The target was the GyrI-like small molecule binding domain-containing protein from Puia.

Target sequence: MLIRTHPFMNVLYTARQARLGDLQSYAGTVVRDLYRYVADLDLLVCGPQYWFYYGVDGRPDTKFTLEVALPVEGKIPTALLPYFKQIPAFRCLSSRYEGPWEGIAQEYEKMMQHIKENQLRMNGIYAESFLHIDTDHPDNQITEILIGLC

Starting nanobody (VHH), numbered sequentially along the chain like the target: QVQLVESGGGSVQAGGSLRLSCAASGRTDSIAGVAWFRQAPGKERENVAVILRIEGATYYAESVKGRFTISRDNAKNTVYLQMNSLKPEDTAVYYCAAAKKIKDDLDDPSDYDYWGQGTQVTVSS

All structures and outcomes below were computed, and none has been checked by experiment.

The first trial changed L to E at position 106, in CDR3, and was expected to reduce affinity greatly. L106 had only grazed the target's A79, and with glutamate there the nanobody could no longer be placed reliably on the target. So light a contact does not explain so large a loss. The starting design remained the parent.

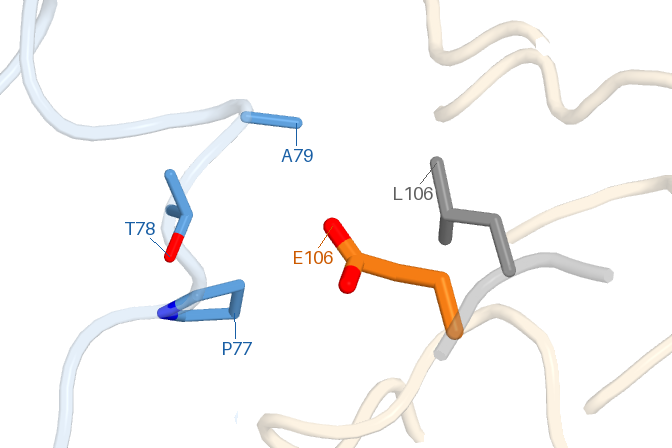
L to E at position 106 beside the target's P77, T78 and A79, with the old side chain gray, the new one orange and target residues blue. Each close-up shows one of several predicted models, with close polar atoms joined by dashes; the text follows the consensus of the predictions, so the two can differ.

Trial 2 combined T to K at position 58, in CDR2, with D to N at position 111, in CDR3. The variant ranked better and became the parent. Neither position made lasting contact with the target before or after, so the contacts do not account for the gain, and neither change can be credited separately.

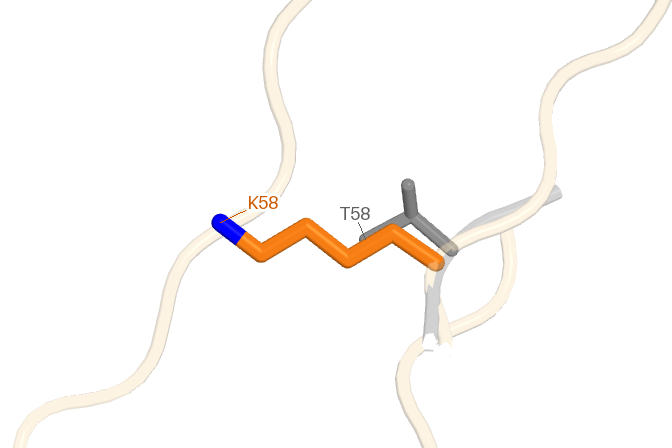
T to K at position 58, with no target residue near enough to be drawn.

Trial 3 made three changes: A to E at position 57 in CDR2, and A to K at position 99 and I to V at position 102 in CDR3. The result was a better predicted binder, and all three were carried forward. Where A57 had simply rested against the target's Y83, E57 also formed a hydrogen bond to it. Position 99 stayed off the target, while V102 preserved the isoleucine's backbone hydrogen bond with target D40 and its contact with L41.

Elsewhere, the binder's I54 reached target L80, and its E55 gained a contact with T14 and a hydrogen bond to Y37. A closer fit of CDR2 may explain the improvement, though no change was tested alone.

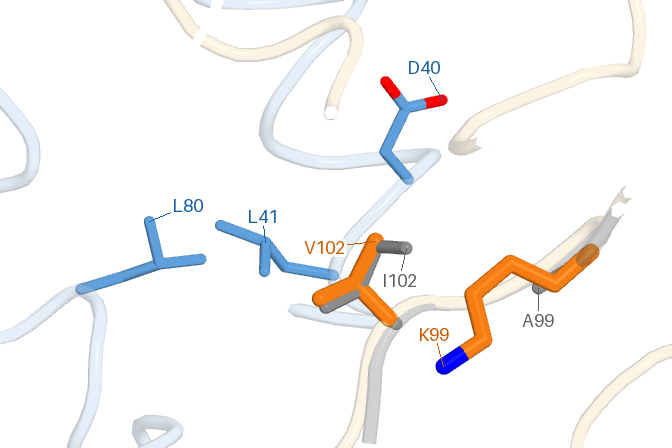
I to V at position 102 and A to K at position 99, with the target's D40, L41 and L80.

In trial 4, I to W at position 54 and K to F at position 103 were together predicted to be very harmful. I54, in CDR2, had nestled among the target's Y37, L41 and L80, and K103, in CDR3, had formed a salt bridge with target D42. The variant had no dependable binding geometry. Tryptophan may have been too bulky for that hydrophobic patch, and phenylalanine could not replace the ion pair, but either could have been responsible.

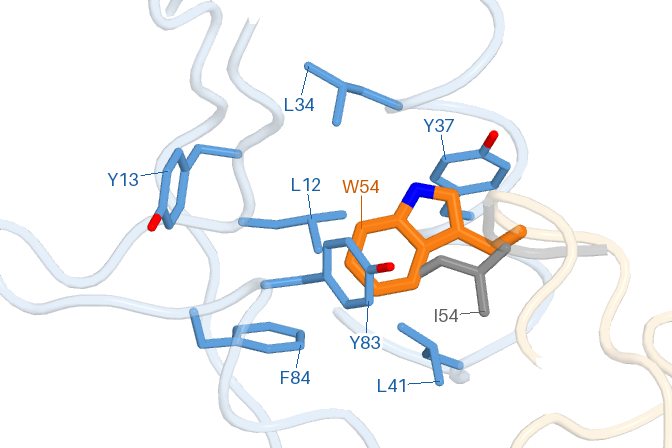
I to W at position 54, laid onto the parent's pose among target residues including L12, Y37, L41 and Y83.

Trial 5 paired L to F at position 52, in CDR2, with D to S at position 104, in CDR3, and ranked far worse. In the parent, L52 lay against target L80, while D104 touched P77 and hydrogen-bonded to the backbone of T78. Both changes thus affected the hold on one target loop, and the modelled complex became uncertain. A rigid ring might crowd L80, and a short serine might fail to reach T78.

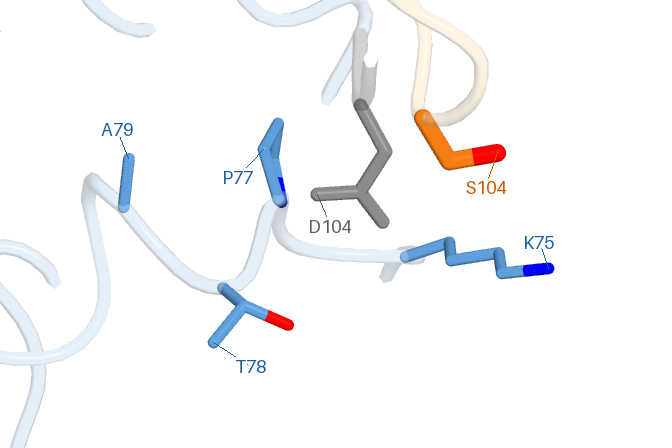
D to S at position 104, near the target's K75, P77, T78 and A79.

Trial 6 changed I to R at position 54 and E to F at position 55, giving a much poorer predicted binder. R54 gave up the isoleucine's contacts with target L41 and L80 and lay along the helix at R36, Y37 and D40. It formed a salt bridge with D40 and a hydrogen bond to the backbone of R36, but also came close to the positive charge of R36. F55 covered target Y37, L41, L80 and Y83, without the glutamate's hydrogen bonds to Y37 or its contact with T14.

The binder's K101, V102 and K103 picked up contacts too. These additions apparently did not make up for losing the original pairing of a hydrophobic residue at 54 with a polar one at 55.

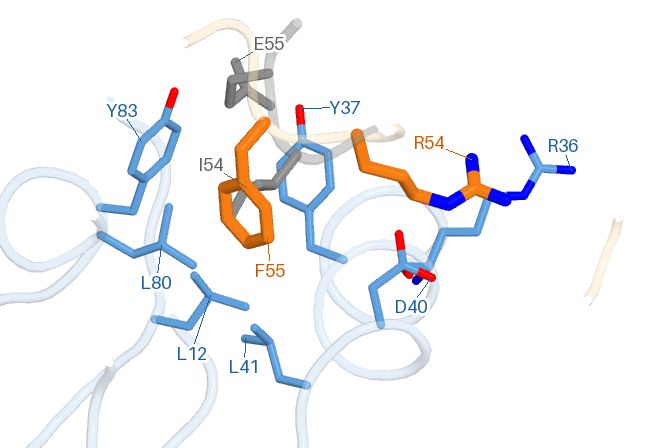
I to R at position 54 and E to F at position 55, with target residues including R36, Y37, D40, L41 and L80.

A to K at position 32, in CDR1, and V to Y at position 102 made up trial 7. The pair was expected to hurt badly. A32 had sat against target D40, and V102 had touched L41 while bonding to D40 through the backbone. No trustworthy complex emerged with the larger residues. Lysine could in principle pair with D40, but there may have been too little room for one or both new side chains beside this helix.

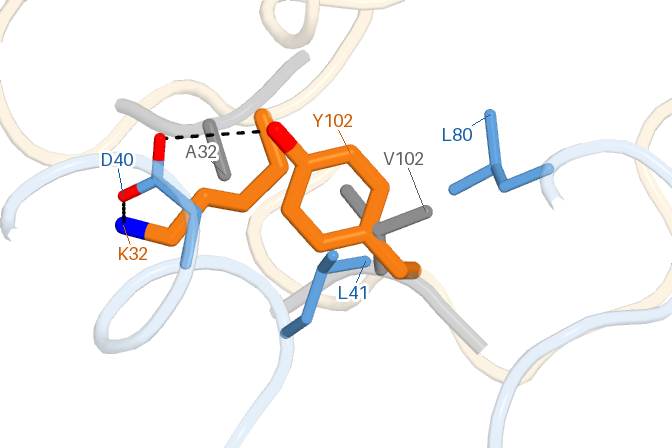
V to Y at position 102 and A to K at position 32, with the target's D40, L41 and L80.

Trial 8 changed R to D at position 53, E to I at position 55 and Y to M at position 59, all in CDR2. It ranked far below the parent, and its placement on the target was unresolved. R53 had formed a salt bridge with target D40 despite lying near R36, and an aspartate would probably repel that partner. Isoleucine lacked the polar group that E55 offered to target Y37, and methionine lacked the ring and hydroxyl with which Y59 had met target A79. Their separate costs are unknown.

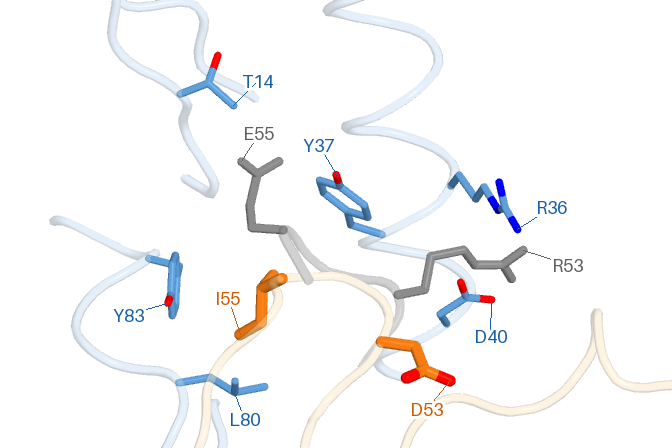
E to I at position 55 and R to D at position 53, with target residues including T14, R36, Y37 and D40.

Trial 9 changed only I to F at position 54, which was expected to enhance affinity. F54 kept the isoleucine's contacts with target Y37, L41 and L80 and extended to L12 and Y83. The flat, nonpolar ring probably filled this patch more completely, without the bulk of tryptophan or the charge of arginine. This design became the parent.

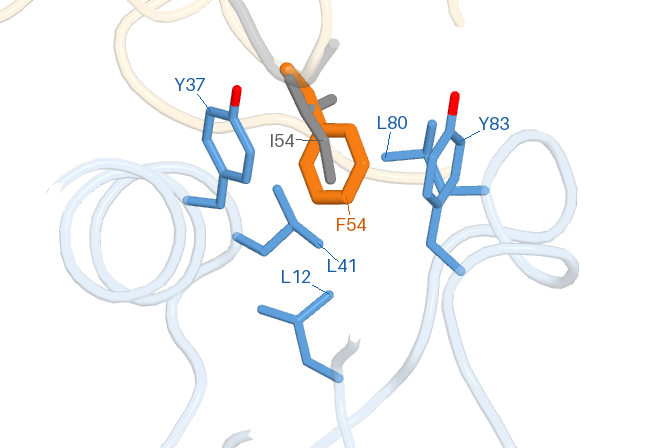
I to F at position 54, among the target's L12, Y37, L41, L80 and Y83.

Trial 10, with R to Y at position 53 and E to Y at position 57, produced a poorer predicted binder. Y53 lay against target R36 and Y37, removing the clash of like charges with R36 but also the salt bridge with D40. Y57 touched target A79 and L80 and lost the glutamate's hydrogen bond to Y83.

The binder also gained contacts from the I31 backbone to target R36 and from F54 to F84, while E55 left T14 and Y59 left A79. On balance, the lost polar interactions seem to have been worth more than the new contacts.

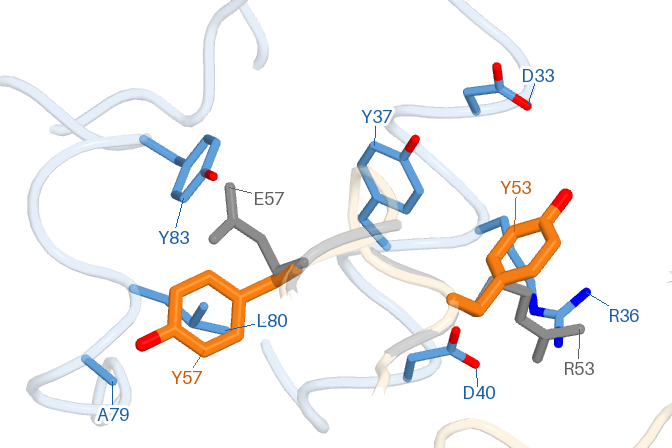
R to Y at position 53 and E to Y at position 57, with target residues including R36, Y37, D40, A79, L80 and Y83.

In trial 11, L to F at position 52 came with F to Y at position 54, and the variant ranked much worse. L52 had touched target L80 and F54 had occupied the hydrophobic patch, but the variant could not be positioned with any certainty. The added hydroxyl may have been poorly accommodated in the patch. However, F52 was also present in the large loss of trial 5, so it could have been the cause in both.

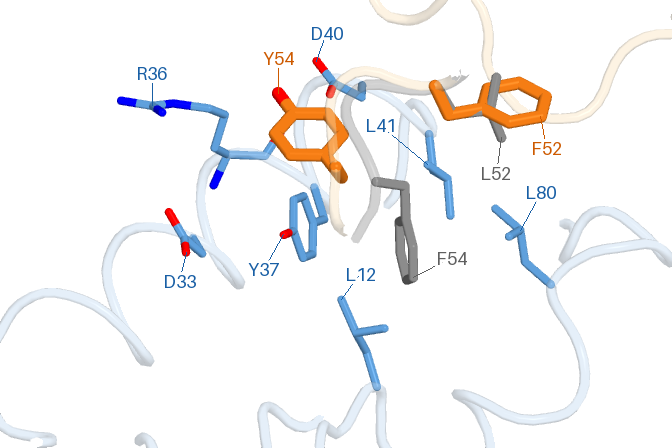
F to Y at position 54 and L to F at position 52, laid onto the parent's pose near target residues including L12, Y37, L41 and L80.

Trial 12 brought together E to M at position 57, Y to Q at position 59 and L to K at position 106. The set was predicted to be strongly harmful. M57 touched target A79 and L80 but lost the hydrogen bond to Y83, Q59 only brushed A79, and K106 had no persistent contact. The binder's F54 reached target F84, but E55 lost T14 and D104 lost a hydrogen bond to T78. A looser hold on the target loop and Y83 is a plausible cause. This was also the second large loss with a charged residue at 106.

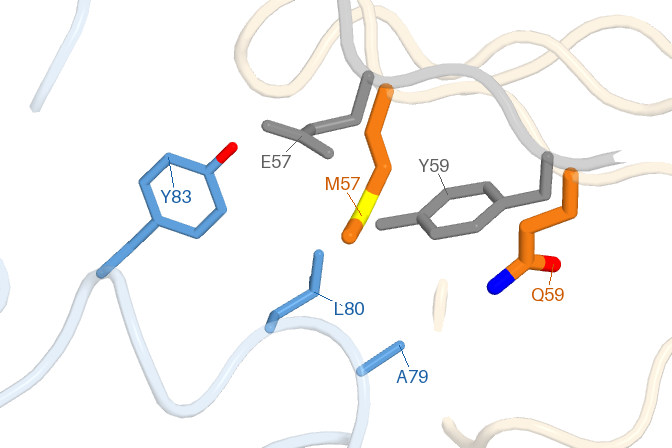
E to M at position 57 and Y to Q at position 59, with the target's A79, L80 and Y83.

Trial 13 changed E to Q at position 55 and V to A at position 102, and was expected to reduce affinity sharply. E55 had lain among target T14, Y37 and Y83, hydrogen-bonding to Y37, and V102 had covered L41. The variant had no well-defined binding mode. Neutral glutamine may have been a weaker partner for Y37, or alanine too small to cover L41.

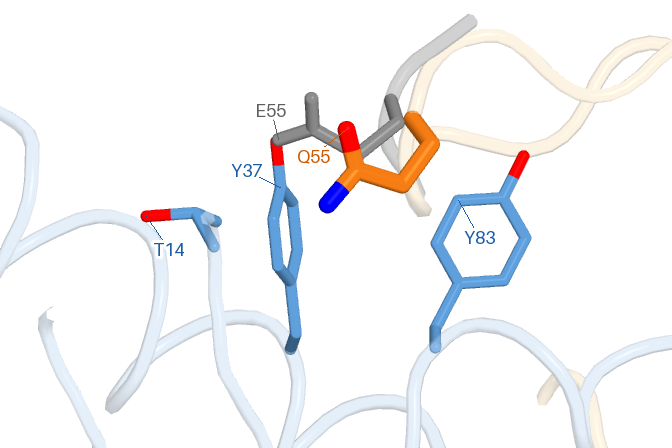
E to Q at position 55, with the target's T14, Y37 and Y83.

Trial 14, a single change of A to H at position 32, gave a far poorer predicted binder. The alanine had fitted against target D40, whereas with histidine no reliable arrangement was found. Taken with the lysine in trial 7, this suggests that the position has room only for a small side chain.

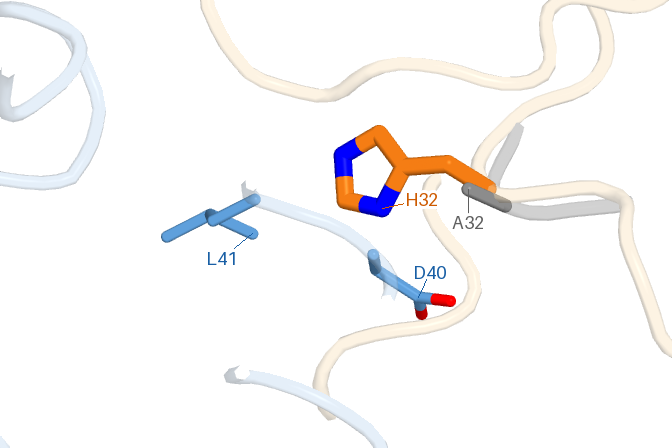
A to H at position 32, laid onto the parent's pose beside the target's D40 and L41.

Y to F at position 59, in trial 15, was predicted to be harmless, ranking about level with the parent. Both rings rested against target A79, so the hydroxyl seems to have added little at this stage. The parent kept Y59.

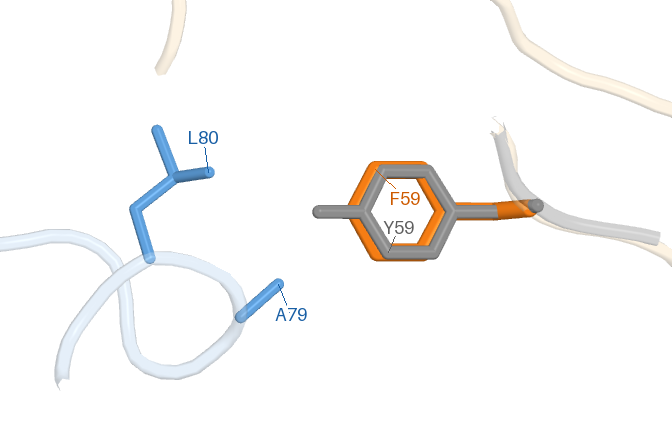
Y to F at position 59, with the target's A79 and L80.

Trial 16 changed E to V at position 55 and was expected to hurt. V55 still touched target Y37 and Y83, but lost the contact with T14 and the hydrogen bonds to Y37. Made alone, this change suggests that the glutamate's reach and polarity mattered, consistent with the losses in every other variant that replaced it.

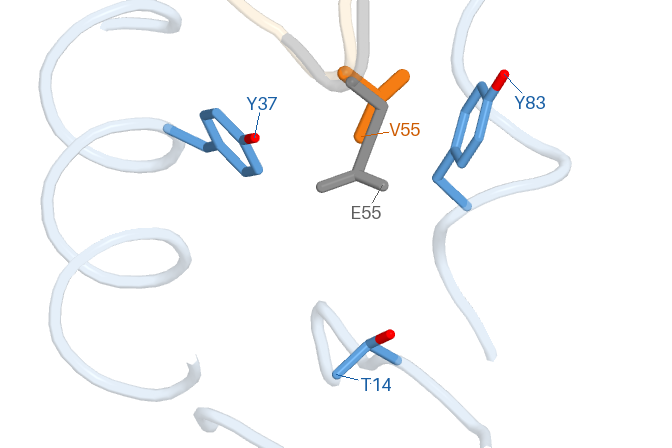
E to V at position 55, with the target's T14, Y37 and Y83.

The best design overall came from trial 9. It carried F54, E57, K58, K99, V102 and N111, ranked far better than the start, and had a confidently predicted interface.

Final sequence: QVQLVESGGGSVQAGGSLRLSCAASGRTDSIAGVAWFRQAPGKERENVAVILRFEGEKYYAESVKGRFTISRDNAKNTVYLQMNSLKPEDTAVYYCAAKKKVKDDLDDPSNYDYWGQGTQVTVSS

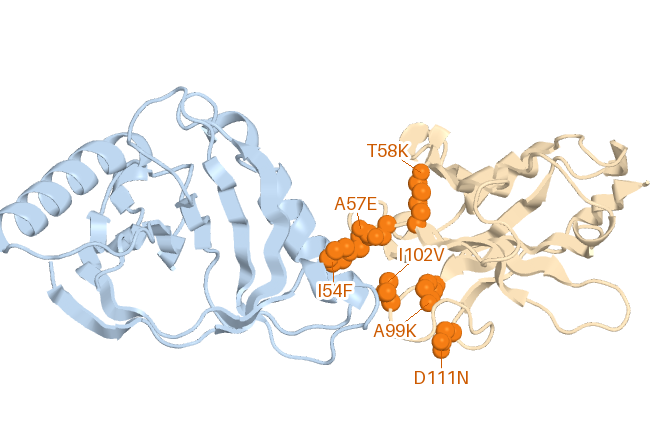
The final complex, with the target pale blue, the binder pale orange and the side chains that differ from the start as orange spheres.

Against this target, the predictions favor an interface built around CDR2, with phenylalanine at binder position 54 in the patch formed by target L12, Y37, L41, L80 and Y83. Beside it they favor glutamates at 55 and 57, hydrogen-bonding to target Y37 and Y83, and arginine at 53, paired with D40. The target's helix is further held by a small residue at binder position 32, by K101 bonding to the backbone of A39, and by a branched aliphatic residue at 102 against L41. The target's loop from P77 to L80 is met by the binder's L52, D104 and a ring at 59, either tyrosine or phenylalanine.

The clearest changes to avoid, each tested alone, are histidine at 32, valine at 55 and glutamate at 106. Evidence from combined changes also argues against phenylalanine at 52, tryptophan, tyrosine or arginine at 54, a much larger or smaller residue at 102, and giving up the polar interactions at 53, 57 and 104.